Scientist: The target is an RNA-processing protein from an Altiarchaeales archaeon, and the binder is a nanobody.

Target sequence: MQYISIPEERLGVLLKSKREIENKTGTKITVQDTQVSIDGDALNEWIARDIVEAIGSGFEPNIALTLLNENQIFELISIKDFSTSKKDFERRKSRIIGTKGKVIRNLERLTQTKIRVHDKTVGIIGSHEDVHLAKEAILSILSGSKHSTAYRMIEKELKRRELFEF

Starting design: QVQLQESGGGLVQPGGSLRLSCAASGSLSGIYFRGWYRQAPGKQRELVAAIPIGGNTLYADSVKGRFTISRDNAKNTVYLQMNSLKPEDTAVYYCTASSKFGKYSYWGQGTQVTVSS

The two are predicted to dock like this:
Amino acid sequence: MQYISIPEERLGVLLKSKREIENKTGTKITVQDTQVSIDGDALNEWIARDIVEAIGSGFEPNIALTLLNENQIFELISIKDFSTSKKDFERRKSRIIGTKGKVIRNLERLTQTKIRVHDKTVGIIGSHEDVHLAKEAILSILSGSKHSTAYRMIEKELKRRELFEF
Amino acid sequence: QVQLQESGGGLVQPGGSLRLSCAASGSLSGIYFRGWYRQAPGKQRELVAAIPIGGNTLYADSVKGRFTISRDNAKNTVYLQMNSLKPEDTAVYYCTASSKFGKYSYWGQGTQVTVSS
């Protein structure tokens, strides 16, 4: 059995998708206050937990449900782990979002991932290689690197992938 | 195709520790879980621990707090650190690598762990 807490404001979104998640993963999901319990075969519990955690992290159900596909993964990054104060946390969070969300949109476009910032976390959904690349860029920005440095790192890796495909 | 080789099994006294290693050769493309199962005599094979490509590790309730799964991607190796071993932990331990829904799965030959005074 797996246990996870999700934000209260995300419970309604989860409940709309609960039955579909249960049916497709062969699990039973029970919601009590903000506590979500997941019961089933051990690996299926893990897959269902990923979907539930993605919904709690700000992903729309249609995007979170793509985790039912073999090649889709979910990563979650804590912004708080990089922060020394509340002011520092807000600054780092603002750097990831960017003006009107432009940094998020640029990262999504460059890496072909879906990225959501909610409360204290950054969630990433996509293929393994793409999520790994997006995660490295986000960790670089959270650590203080310039956005241009992170974008250049992405572009360099994408070019490297093209060369190995020959 | 993936080939898995376990090592580190053996005989240990109750309360002791062992570290199992699982080296992988071949392509890990499409592998989502790396993990350990065990099978005691007369029992069904059971999951011990799994480490997915992303997210948190998974443990059987019977080993939580005592066992730790980890990986070294540079060596394509997964480890199972087993502390505070009990006679109930006596089993053949198999390492595994599988796709997300088990469409493809690979197994090592197994390594014996015996916990006895």

How does this design sit on the target?

Colleague: Every structure and outcome here is predicted, and none is measured. Numbering is sequential along each chain, with no antibody scheme. The target's Trp46 meets the binder's Tyr32 and Phe33 from the CDR1 loop, and Pro52 and Leu58 from CDR2. The binder's Ile53 lies against target Ile73 and His128, and its framework Leu47 against target Ala42. In CDR3, Lys100 and Phe101 both rest on target Ile47 and Glu70.

Scientist: What does S99L do in CDR3?

Colleague: The mutant ranks lower than the starting design. The binder's Ser99 only grazes target Glu70, and with leucine the complex cannot be modelled reliably. A larger, greasy side chain may be a poor neighbour for that acid.

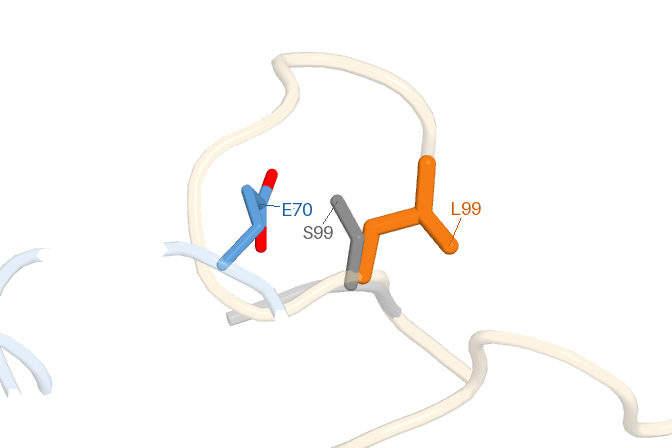
S99L on the earlier design's pose, near target Glu70, with the old side chain gray, the new one orange and target residues blue. Throughout, dashed lines are the polar contacts of just the one model drawn; a bond that most other predictions lack is treated as absent in the text.

Scientist: And F101D, in the same loop?

Colleague: It is predicted to be tolerated, with no gain, so it is not kept. The binder's Phe101 contacts target Ile47, Leu68 and Glu70, whereas aspartate puts a negative charge near that glutamate. Both losing the ring and pairing like charges look costly, so the contacts don't explain this result.

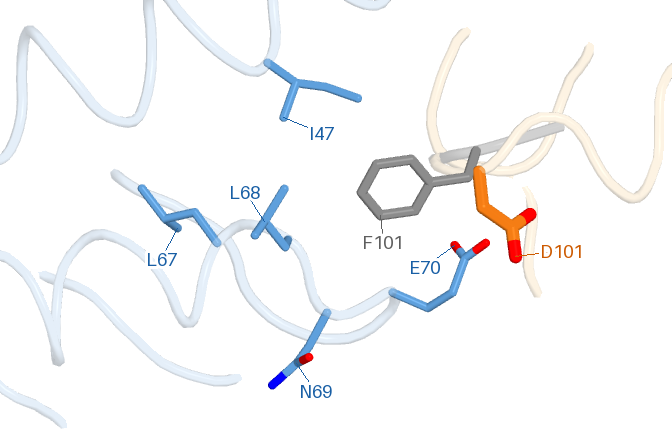
F101D with target Ile47, Leu67, Leu68, Asn69 and Glu70.

Scientist: How about S99R?

Colleague: That ranks level with the incumbent, which stays. Where serine hardly reaches target Glu70, arginine forms a salt bridge with it. Charge may suit this spot more than leucine does, but the cost of shedding water and fixing a flexible side chain could cancel the attraction.

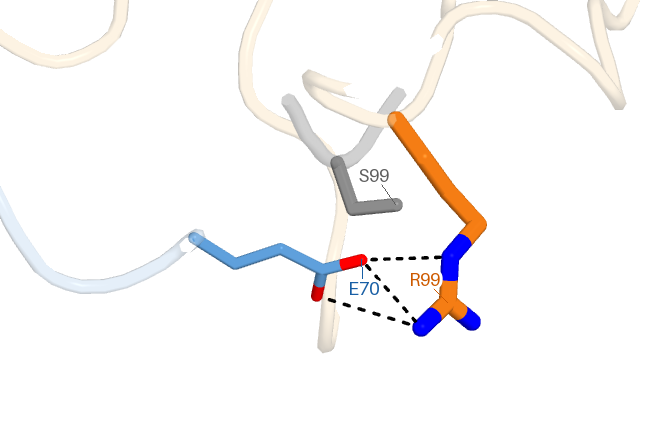
S99R beside target Glu70.

Scientist: What about reversing a CDR3 charge with K103E?

Colleague: The predicted effect is negative. The binder's Lys103 has only marginal contact with target Glu70, and the mutant's placement is uncertain. Repulsion between the two glutamates is plausible, since charges act without touching.

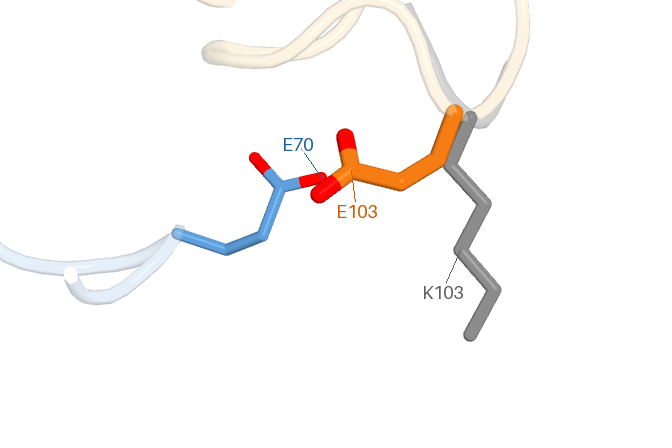
K103E on the earlier design's pose, with target Glu70.

Scientist: In CDR2, how does G55R fare?

Colleague: Its rank is about unchanged, and it isn't carried forward. The binder's Gly55 skims target Trp46, Phe74 and Glu75. The arginine mutant has no dependable pose, so I can't say how the long side chain is accommodated.

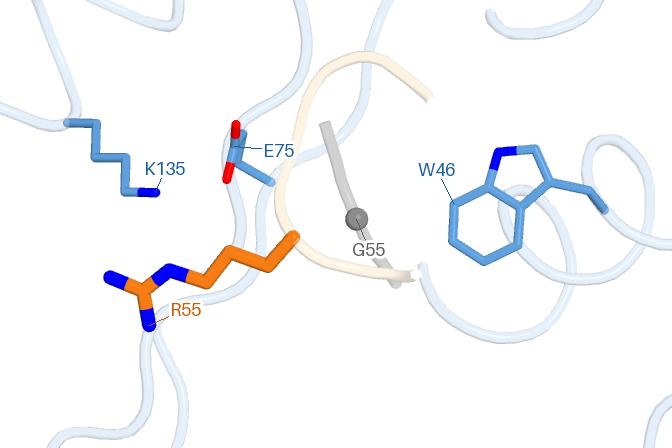
G55R on the earlier design's pose, with target Trp46, Glu75 and Lys135.

Scientist: And next door, G54K?

Colleague: This mutant ranks worse. The binder's Gly54 also brushes target Trp46, Phe74 and Glu75, and lysine leaves the binding arrangement unresolved. Despite the nearby acid, the loop may need glycine's small size or backbone freedom here.

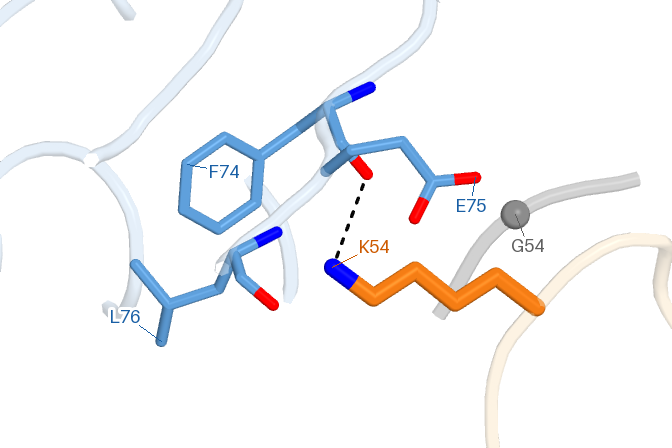
G54K with target Phe74, Glu75 and Leu76.

Scientist: Back in CDR3, what happens with K100I?

Colleague: It is predicted to be damaging. The binder's Lys100 lies against target Ile47 and Glu70 and hydrogen-bonds to the backbone of target Leu67 and Gln72, while its own backbone bonds to Glu70. The mutant has no trustworthy pose. Isoleucine offers hydrocarbon but no side-chain hydrogen bonds, which may account for the drop.

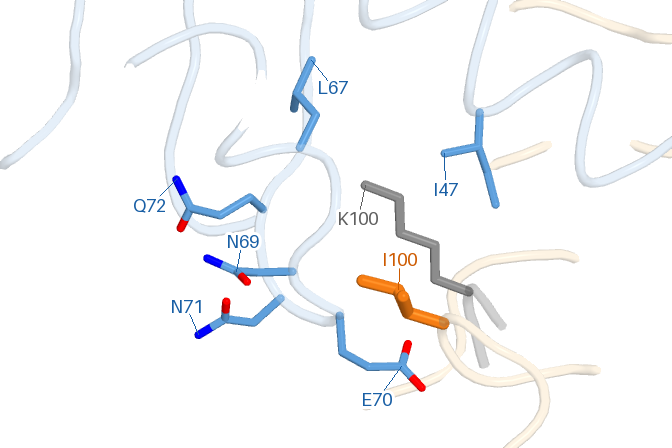
K100I on the earlier design's pose, with target Ile47, Leu67, Glu70 and Gln72.

Scientist: What of the smaller K100A?

Colleague: It ranks lower than the incumbent too, without a settled pose. Alanine lacks both the long chain that meets target Ile47 and the amino group that reaches the target backbone, so isoleucine's branched shape is probably not the whole problem.

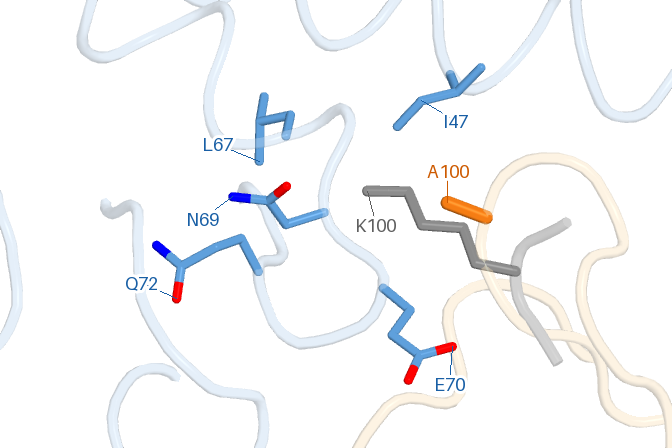
K100A with target Ile47, Leu67, Asn69, Glu70 and Gln72.

Scientist: How does L58R do in CDR2?

Colleague: Its predicted effect is negative. The binder's Leu58 covers target Ala42 and Trp46, and the mutant cannot be placed with confidence. That nonpolar patch probably suits a compact hydrophobic side chain more than a long, charged one.

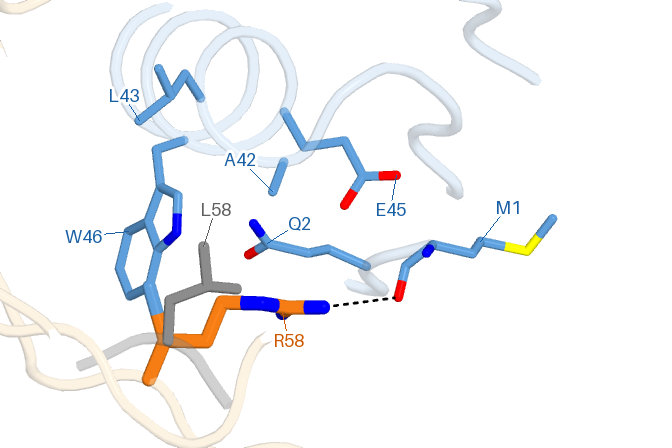
L58R with target Ala42, Leu43, Glu45 and Trp46.

Scientist: And the polar mutation K100N?

Colleague: It ranks worse than the incumbent, and its contacts are uncertain. Asparagine can donate hydrogen bonds, but it is short and neutral. Taken with isoleucine and alanine, this suggests that lysine's reach and charged tip matter for engaging the backbone of target Leu67 and Gln72.

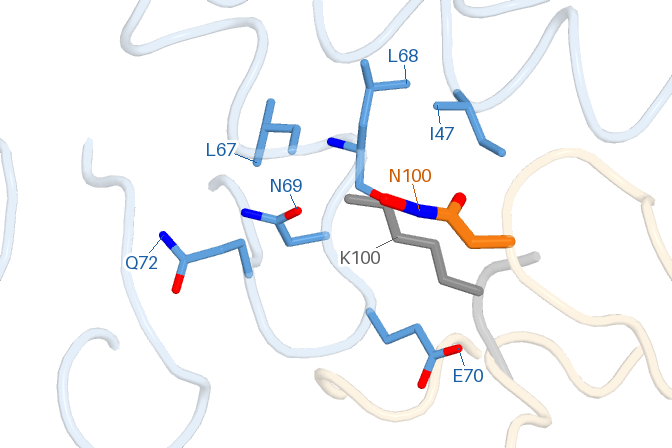
K100N with target Ile47, Leu67, Leu68, Glu70 and Gln72.

Scientist: What does Y32N do in CDR1?

Colleague: The mutation is predicted to be damaging. The binder's Tyr32 sets its ring against target Trp46 and Ile73, and no clear pose emerges with asparagine. A small amide presumably cannot replace that broad packing surface.

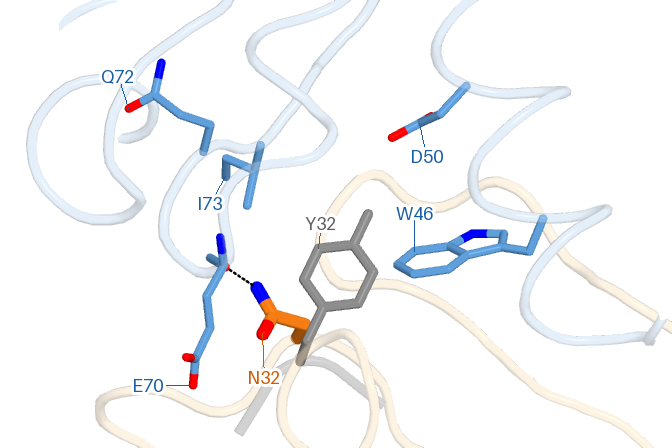
Y32N with target Trp46, Asp50, Glu70, Gln72 and Ile73.

Scientist: What about G102P in CDR3?

Colleague: It ranks higher and becomes the incumbent. Neither glycine nor proline keeps a consistent contact with the target, but other residues shift. The binder's Leu47 gains packing with target Leu43, its Lys100 trades packing on target Glu70 for Leu68, and its Phe101 leaves target Ile47 and Glu70 while gaining Lys24. Proline restricts the backbone, so it may hold the loop in a useful shape.

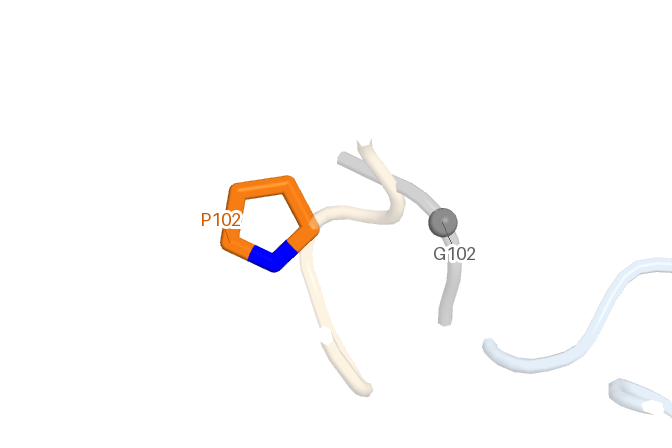
G102P, with the old binder laid onto the new pose.

Scientist: On that background, how does P52N fare in CDR2?

Colleague: It ranks far higher, making P52N/G102P the incumbent. Both proline and asparagine lie against target Trp46, and elsewhere the binder's Phe101 loses its packing with target Leu68. These contacts don't explain so large a gain. Perhaps a freer backbone or the new polar group lets CDR2 settle differently.

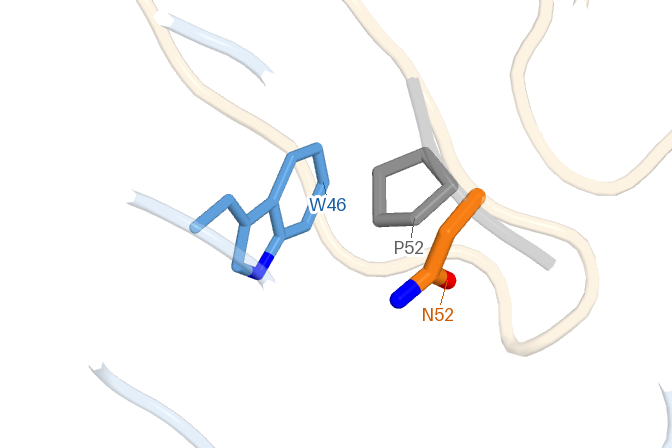
P52N beside target Trp46.

Scientist: And the adjacent I51M?

Colleague: The predicted effect is neutral, so isoleucine stays. Either residue makes only glancing contact with target Trp46, and exchanging hydrophobic side chains there probably alters little at the interface.

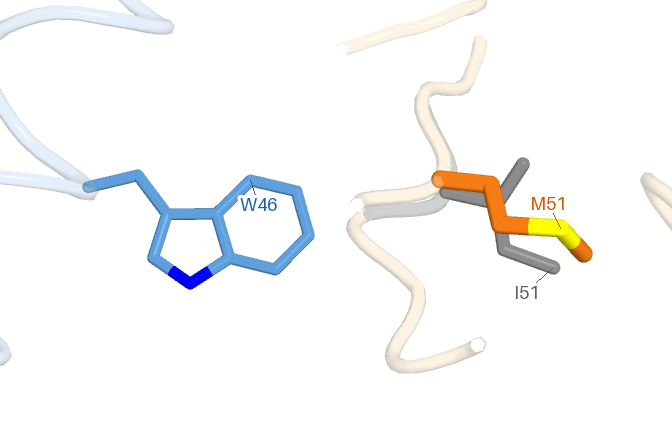
I51M near target Trp46.

Scientist: What happens with Y32F in CDR1?

Colleague: It is predicted to be advantageous and is kept. In the incumbent, Tyr32 by now packs only against target Ile73. Phenylalanine retains that contact and adds target Asn71, while the binder's Phe101 loses target Lys24. Together with Y32N, this suggests that the ring is the useful part, and that the hydroxyl may be awkward to bury.

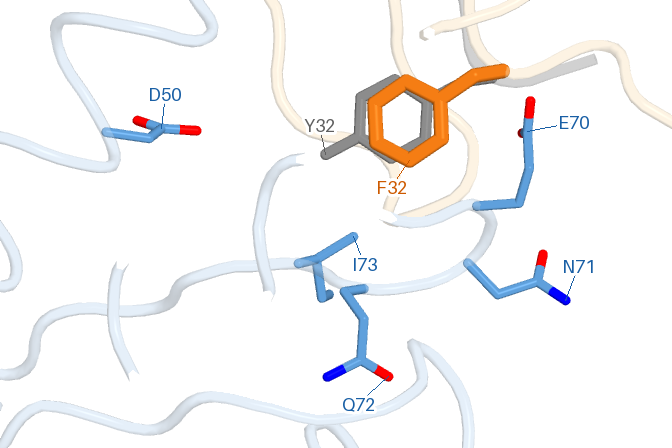
Y32F with target Asp50, Glu70, Asn71, Gln72 and Ile73.

Scientist: Which design is best overall?

Colleague: Y32F/P52N/G102P, which ranks far better than the start and has a confidently predicted interface.

Final design: QVQLQESGGGLVQPGGSLRLSCAASGSLSGIFFRGWYRQAPGKQRELVAAINIGGNTLYADSVKGRFTISRDNAKNTVYLQMNSLKPEDTAVYYCTASSKFPKYSYWGQGTQVTVSS

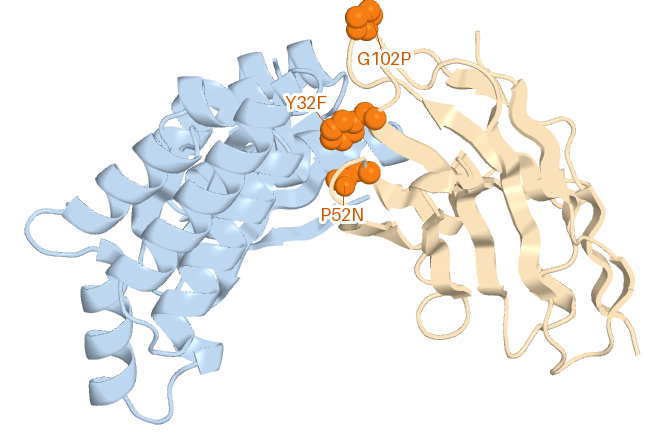
The whole final complex, with the target pale blue, the binder pale orange and the Y32F/P52N/G102P side chains as orange spheres.

Scientist: So what does this target want from a binder?

Colleague: The predictions favor covering target Trp46, here with the binder's Phe33, Asn52, Asn56 and nonpolar Leu58. They also favor an aromatic ring at binder position 32, preferably phenylalanine, against target Asn71 and Ile73. Lysine is preferred at binder position 100, where it ends up lying along target Ile47 and Leu68 and hydrogen-bonding to the backbone of Leu67, Asn69 and Gln72. Asparagine at 52 and proline at 102 are favored too, possibly through the shape of the binder's loops.

In the final model, the binder's Lys103 forms a salt bridge with target Asp41, and its Asn56 hydrogen-bonds to target Glu75. Its Phe101 also packs against the target, though aspartate is tolerated there in the starting design.

Judged on that starting design, the predictions argue against shorter, uncharged residues at binder position 100, asparagine at 32, lysine at 54, arginine at 58, leucine at 99 and glutamate at 103.